Designing a nanobody against a DUF2141 protein

The target is a DUF2141 domain-containing protein from Sphingomonadaceae: MIPLALVAITALHAVPQRDLGKAEGACRPSETGPAFMVQVDGLKDRSGLLKLEVYPSTDADFLDDDTHLVEKGLVFRRVEVSPAMTGPVRICVRVPSPGRYAISLLHDRNGDHRFNISIDGIGFASNPKLGWSKPKASNSSAIATSGITPTVIVINYRHGLSMRPDRP

The starting binder is a 119-residue nanobody: QVQLVESGGGLVQPGGSLRLSCAASGFKLRDYSTYWVRQAPGKGPEWLSHMDNDNGDKKYTDSVKGRFTISRDNAKNTLYLQMNSLKPDDTAVYYCVAFTFSSGFRSYWGQGTQVTVSS

Predicted structure:
């Protein structure tokens, strides 16, 4: 018979990797914060899934492996939704406290839960101009208040050998 | 220990050919988006070619399209750039680059290999 403490540990490992950070990131009905309300601009189409992720705002942790972040007790949030068929597309994500967080947004246009640079889209808070090296956390962050913080992320897509918005 | 090592550069006359290799260790190239990038003296980096990790889709910048061919041998964990009809303007240091966003961001660069096309 497994002790109760060991059962609790195995229950924590039951969360699928793709679902890490989702329970913590889901906004509540009548959410009061701290949370971001992210408006998604520049979508090429409304296909597939949008995956919004929140990271610590340091270069060491930004875009790090989700399992690694959670095991270290660092902030990680995930919200995955289908884009609205019409009208504005907005994603609410909770954060643990007011402060600065790095935010990524992937448009997984074929729903395969992978980033394929040839077909998918990507954006970051503060909308940095994308190169081929990892964006700096300082250029990919937003500051959350105790309330609901609006921010806009513009999605970039592959154009030849570069990543940029479809429309300037 | 993660590493990308380019080789196959050298001096070649205009119209000649070279094949660059990029051997990867510590990770599987097939799981990454892969690129060839060159940097000529006094110029910024020029991204030449891409090979998609999923379907093997290949893209080229206009200046090399039809002359350069990117390919990958997964058994040897090696990326290649076949360069034909070389011109003096192709003189540069050539780098291979591998990156992914699938389980966090990872980006690796090789040390570069010199290609000189001299008439």
């Amino acid at each position: 018979m497994i002790p109760l403490a060991l059962v609790a540990i195995t229950a924590l490992h039951a969360v699928p990797q793709r679902d890490l950070g989702k329970a913590e990131g889901a906004c509540r009905p009548s959410e009061t914060g701290p949370a971001f309300m992210v408006q998604v601009d520049g979508l090429k189409d409304r296909s597939g899934l949008l995956k919004l992720e929140v990271y610590p705002s340091t270069d060491a942790d930004f875009l790090d492996d989700d399992t690694h972040l959670v095991e270290k007790g660092l902030v990680f949030r995930r919200v995955e939704v289908s884009p609205a068929m019409t009208g504005p597309v907005r994603i609410c994500v909770r954060v643990p406290s007011p402060g600065r967080y790095a935010i990524s947004l992937l448009h997984d246009r074929n729903g395969d839960h992978r980033f394929n640079i040839s077909i998918d889209g990507i954006g970051f808070a503060s909308n940095p101009k994308l190169g081929w090296s990892k964006p700096k956390a300082s250029n990919s962050s937003a500051i959350a208040t105790s309330g609901i913080t609006p921010t806009v992320i513009v999605i970039n897509y592959r154009h030849g050998l570069s990543m940029r918005p479809d429309r300037p | 220990q993660v590493q990308l090592v380019e080789s196959g550069g050298g001096l070649v006359q205009p119209g000649g050919s070279l094949r660059l290799s990029c051997a990867a260790s510590g990770f599987k190239l097939r799981d990454y988006s892969t690129y060839w990038v060159r940097q000529a003296p006094g110029k910024g980096p020029e991204w030449l070619s891409h090979m998609d990790n999923d379907n093997g889709d290949k893209k080229y910048t206009d200046s090399v399209k039809g002359r350069f061919t990117i390919s990958r041998d997964n058994a040897k964990n090696t990326l290649y750039l076949q360069m034909n009809s070389l011109k003096p303007d192709d003189t540069a240091v050539y780098y291979c680059v591998a990156f992914t966003f699938s389980s966090g961001f990872r980006s690796y660069w090789g040390q570069g290999t010199q290609v000189t096309v001299s008439s």

Numbering is sequential along each chain, with no antibody scheme applied. The target site is built mostly from loops and strands. It mixes hydrophobic residues, such as L63, F115, I117, I122, F124 and W132, with polar and charged ones, such as D112, R114, N116 and S118. Every structure and binding outcome here is computed, and none is measured. Each mutant is made from the best design so far, called the parent. The first parent has no reliably predicted position on the target.

1. The mutations are D to N at position 52, D to L at 54 and K to R at 59 in CDR2, with S to F at 107 in CDR3; against the parent, the prediction is worse. Neither design docks convincingly, so no contacts explain the difference.

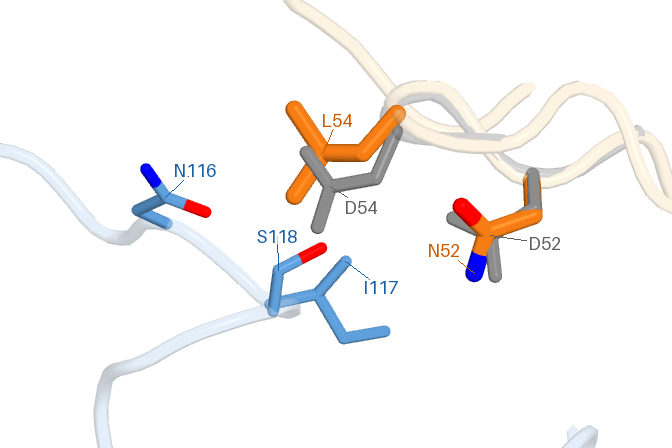
D to L at 54 and D to N at 52 near target N116, I117 and S118, with the old binder laid onto the new pose (old side chains gray, new ones orange, target residues blue). Each close-up shows one of several predicted models, with close polar atoms joined by dashes; some don't hold up in repeat predictions, and the text doesn't count them.

2. The mutant with Y to R at position 35, in CDR1, is predicted to bind the target worse. A flexible, positive side chain replaces an aromatic ring, and the binder's placement remains uncertain. The starting design stays the parent.

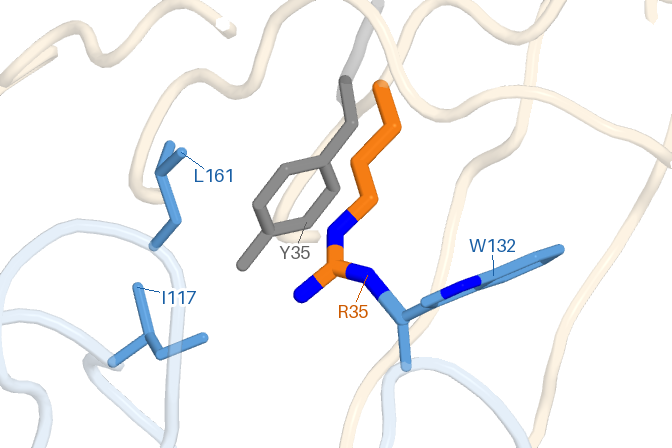
Y to R at 35, with target I117, W132 and L161.

3. Incorporating Y to F at position 35 is expected to raise affinity. The binder now takes a definite pose, with F35 resting against target I117 and W132. Only a hydroxyl has been removed, which suggests that this hydrophobic patch prefers a ring without a polar tip. F35 is carried forward.

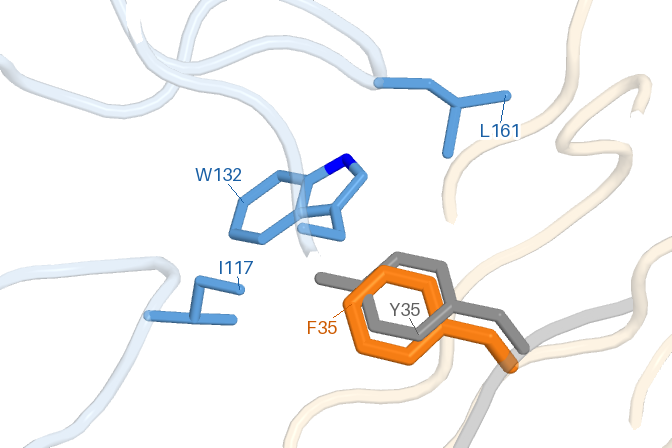
Y to F at 35, with target I117, W132 and L161.

4. Following F to W at position 35 (CDR1), D to I at 57 (CDR2), and S to G at 102 and G to Y at 104 (CDR3), the binder is predicted to bind far more weakly. Its pose is no longer dependable. In the parent, F35 lies against target I117 and W132, while the other three residues only graze the target. Tryptophan may be too bulky here, but its effect is not isolated. The parent stands.

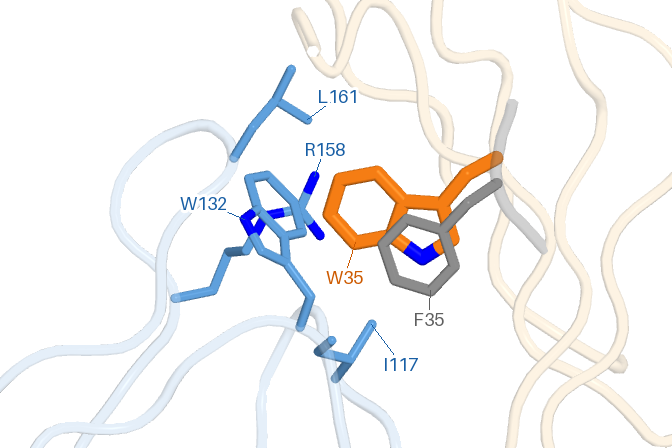
F to W at 35, with target I117, W132, R158 and L161.

5. For F to W at position 105, in CDR3, the predicted binding outlook is neutral. Both residues form a backbone-to-backbone hydrogen bond with target L63 and lie against target L63, S133 and K134. The larger ring also reaches target W132 and P135, but binder F35 loses touch with target I117. Gain and loss may cancel, and the parent keeps F105.

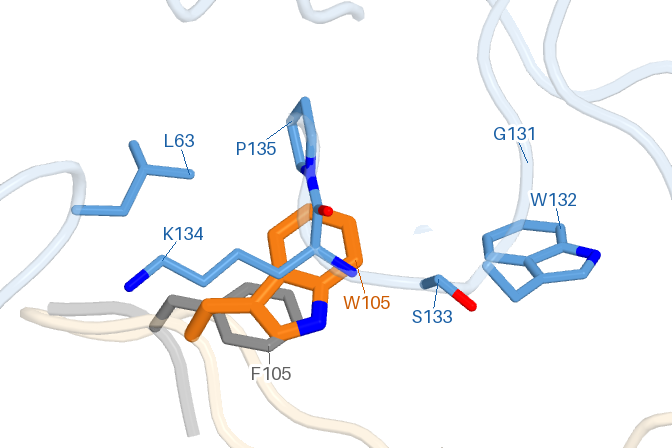
F to W at 105, with target L63 and G131 through P135.

6. The mutation is F to K at position 101, in CDR3; relative to the parent, the computed result is far worse. F101 nestles among target L63, F115, I122 and F124, whereas the lysine mutant finds no settled pose. Burying a charge in this hydrophobic cluster is probably too costly. F101 stays.

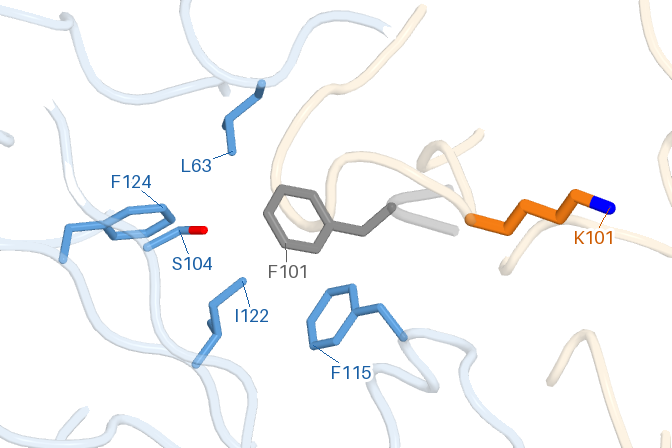
F to K at 101, with target L63, F115, I122 and F124.

7. The mutant with R to S at position 30 and F to Y at 35 (CDR1), D to N at 52 (CDR2) and S to G at 103 (CDR3) is predicted to bind worse. It cannot be placed reliably and is dropped. In the parent, R30 and S103 have little or no target contact, while D52 hydrogen-bonds to target N116 and S118. Restoring Y35 beside target I117 and W132 undoes the earlier gain and is a plausible cause, though losing the D52 carboxylate may also matter.

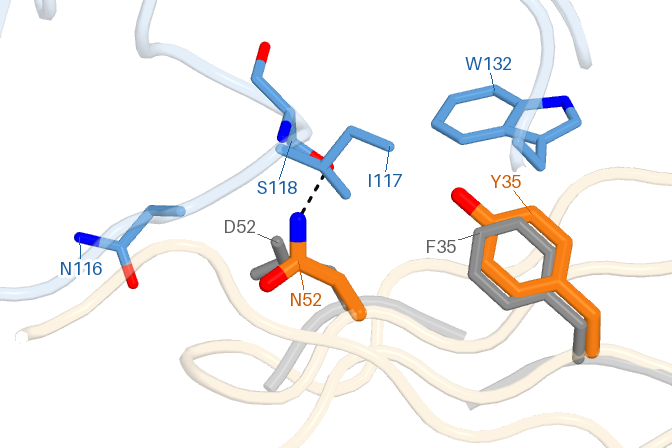
D to N at 52 and F to Y at 35, with target N116, I117, S118 and W132.

8. Incorporating S to N at position 33 (CDR1), D to E at 54 (CDR2), and S to N at 103 and F to W at 105 (CDR3) is expected to boost affinity. N33 touches target I117, as the serine does. E54 retains the salt bridge to target R114 and the hydrogen bond to target N116, and in this model avoids the nearby negative charge of target D112. Where S103 only brushes target D65, N103 hydrogen-bonds to target Q17, and W105 adds contact with target P135. There are losses too: binder F35 and F101 leave target I117 and F124 respectively, and binder D52 gives up its hydrogen bond to target N116. No single mutation can take the credit, and all four are carried forward.

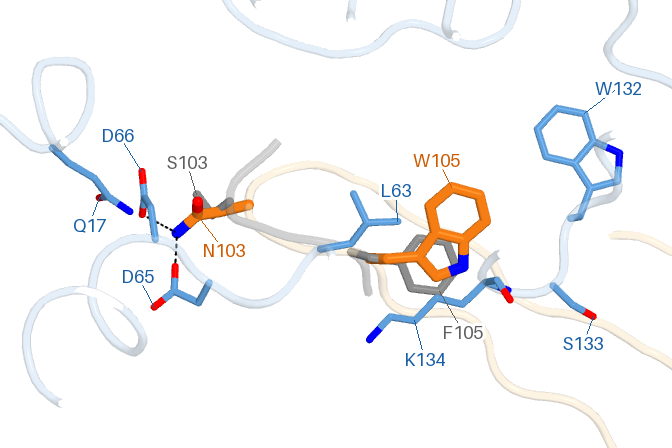
F to W at 105 and S to N at 103, with target Q17, L63, D65 and W132 through K134.

9. Following D to E at position 52 (CDR2), with F to L at 99, N to S at 103 and S to R at 107 (CDR3), modelled binding is far weaker. No clear pose survives. In the parent, D52 and N103 hydrogen-bond to target S118 and Q17 respectively, F99 presses against target F115, I117 and W132, and S107 is peripheral. Disturbing any of these could contribute, and the parent is kept.

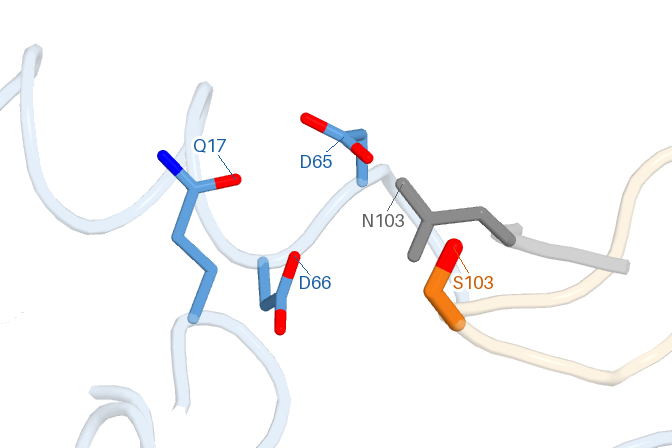
N to S at 103, with target Q17, D65 and D66.

10. For N to I at position 33, in CDR1, the predicted binding outlook is strongly negative. N33 sits against target I117, so a hydrophobic replacement seems reasonable, yet the mutant has no trustworthy pose. Both serine and asparagine allow docking, suggesting that this position needs polarity or cannot fit a side chain branched so near the backbone. N33 stays.

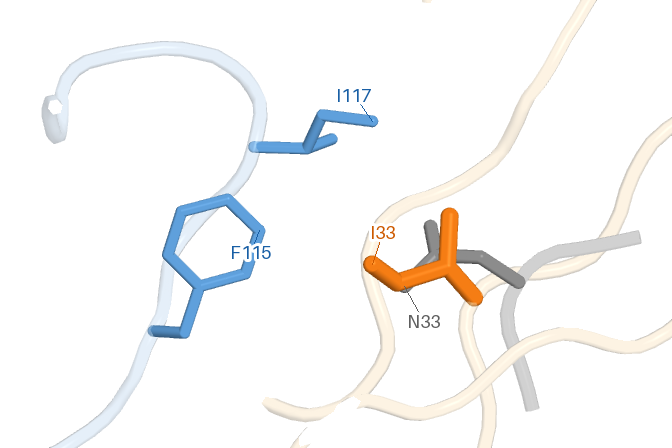
N to I at 33, with target F115 and I117.

11. The mutation is S to Y at position 107, in CDR3; compared with the parent, the prediction is worse. The serine only skims target W132, S133 and K134, while the tyrosine hydrogen-bonds to the backbone of target W132. Binder D52 and N53 also gain hydrogen bonds, but binder W105 loses contact with target S133. These contacts do not clearly explain the decline, and the mutation is discarded.

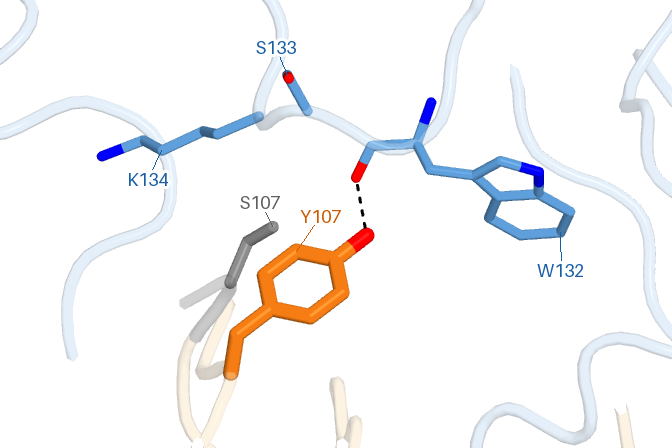
S to Y at 107, with target W132, S133 and K134.

12. The mutant with N to R at position 33 (CDR1), plus F to W at 99, G to Y at 104 and R to Y at 106 (CDR3), is predicted to bind far worse. It no longer docks convincingly. In the parent, N33 and F99 both meet target I117, G104 lightly touches target L63 through D65, and R106 has no lasting contact. Crowding by the larger residues at 33, 99 and 104 is possible, but their effects cannot be separated. The parent is unchanged.

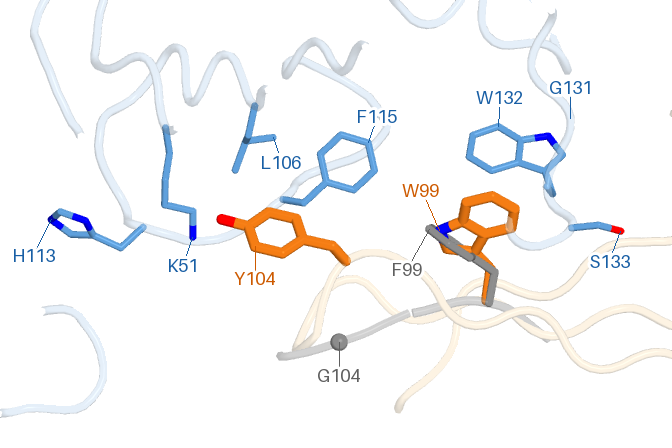
G to Y at 104 and F to W at 99, with the mutant laid onto the earlier design's pose near target K51, F115, W132 and S133.

13. Incorporating W to Y at position 105, in CDR3, is expected to boost affinity greatly. Y105 keeps the backbone hydrogen bond to target L63 and the packing against target L63, S133 and K134. It gives up target P135 but hydrogen-bonds to the backbone of target W132, presumably through its hydroxyl. Elsewhere, binder D31 gains a salt bridge to target R114 and binder N33 bonds to the backbone of target F115 and I117, while binder H50 parts from target R158. Tyrosine seems to combine a ring with a well-placed polar tip, as neither F nor W does. This mutant becomes the parent.

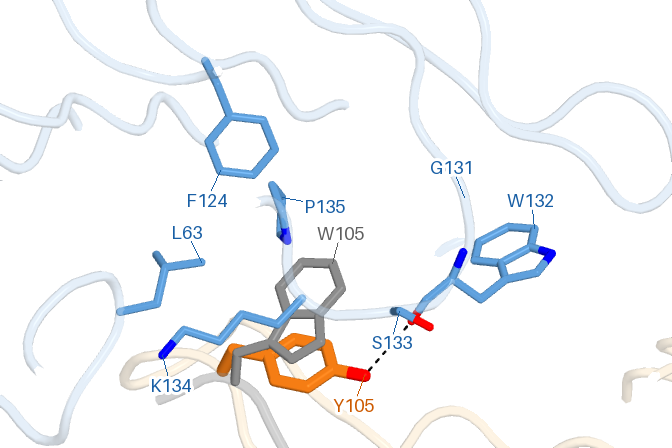
W to Y at 105, with target L63, F124 and G131 through P135.

14. Following Y to E at position 105, the binder is predicted to bind far more weakly. The backbone hydrogen bond to target L63 persists, but the ring's packing and the bond to target W132 disappear. Despite some new contacts elsewhere, binder H50, F99 and F101 lose interactions with target S118, I117 and L63 respectively. A polar group without the ring is apparently insufficient, so Y105 stays.

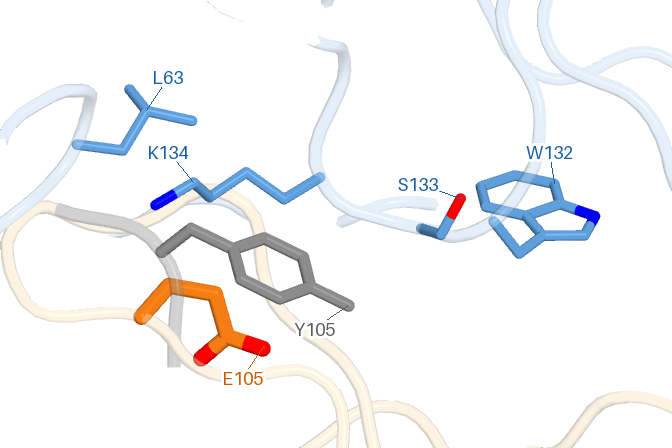
Y to E at 105, with target L63, W132, S133 and K134.

15. For S to T at position 107, in CDR3, the computed binding outlook is strongly negative. Neither residue holds a steady contact with the target. However, binder F101 loses target F124 and P135, and binder Y105 loses target S133. The added methyl group may act indirectly, by shifting CDR3. S107 is retained.

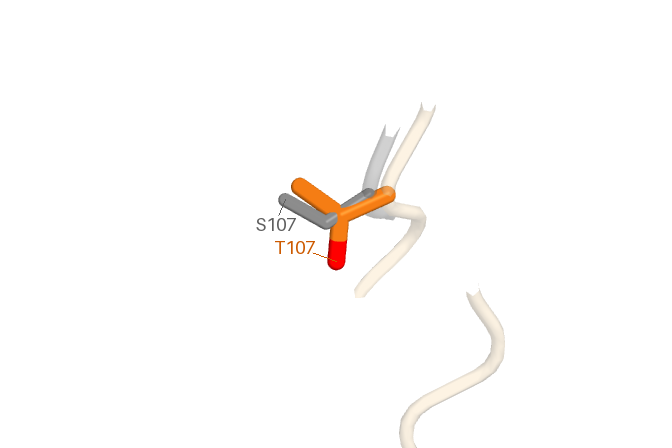
S to T at 107, with no target residue close enough to be drawn.

16. The mutation is S to N at position 102, in CDR3; against the parent, predicted binding is worse. Both residues lie against target R114 and hydrogen-bond to the backbone of target F115, but only with serine does the binder's backbone here bond to target K51. The larger side chain may nudge the loop out of place. S102 stays.

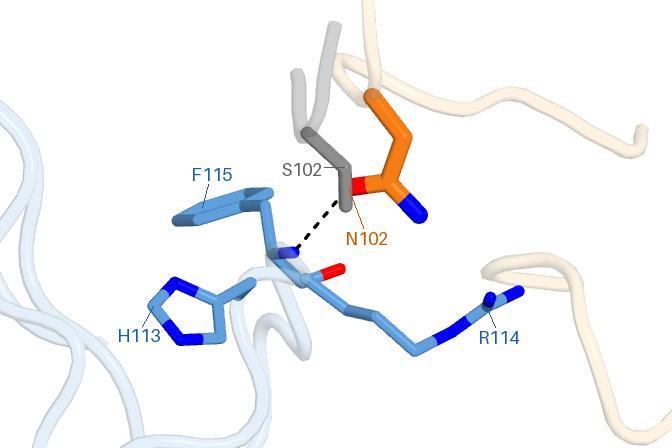
S to N at 102, with target H113, R114 and F115.

The best design overall is mutant 13: QVQLVESGGGLVQPGGSLRLSCAASGFKLRDYNTFWVRQAPGKGPEWLSHMDNENGDKKYTDSVKGRFTISRDNAKNTLYLQMNSLKPDDTAVYYCVAFTFSNGYRSYWGQGTQVTVSS

It differs from the start by S to N at position 33, Y to F at 35, D to E at 54, S to N at 103 and F to Y at 105. Its interface is confidently modelled, and it is predicted to bind far better than the starting nanobody.

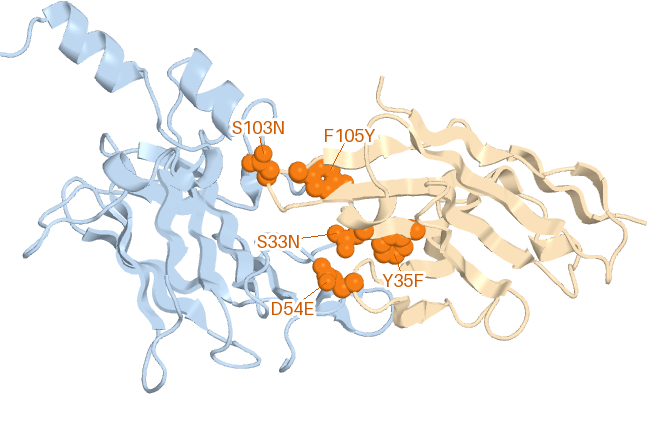
The whole final complex, with the target pale blue, the binder pale orange and the side chains that differ from the start as orange spheres.

Against this target, the predictions favor an interface built on aromatic rings. Binder F35 and F99, together with framework W47, gather around target I117 and W132, while binder F101 fills the cluster of target L63, F115, I122 and F124. The value of a hydroxyl depends on its surroundings: phenylalanine is preferred at binder position 35, but tyrosine at 105, where it can reach the target backbone.

Around these rings, the models favor compact polar residues. Binder N33 and S102 hydrogen-bond to the target backbone, binder D52 bonds to target N116 and S118, and binder D31 pairs with target R114. The case for binder E54 and N103 is less certain, since neither is tested alone and E54 ends up near the like charge of target D112. The predictions argue against replacing the binder's rings at 101 or 105 with charged residues, putting isoleucine at 33, or enlarging the serines at 102 and 107, even though S107 makes no steady contact of its own.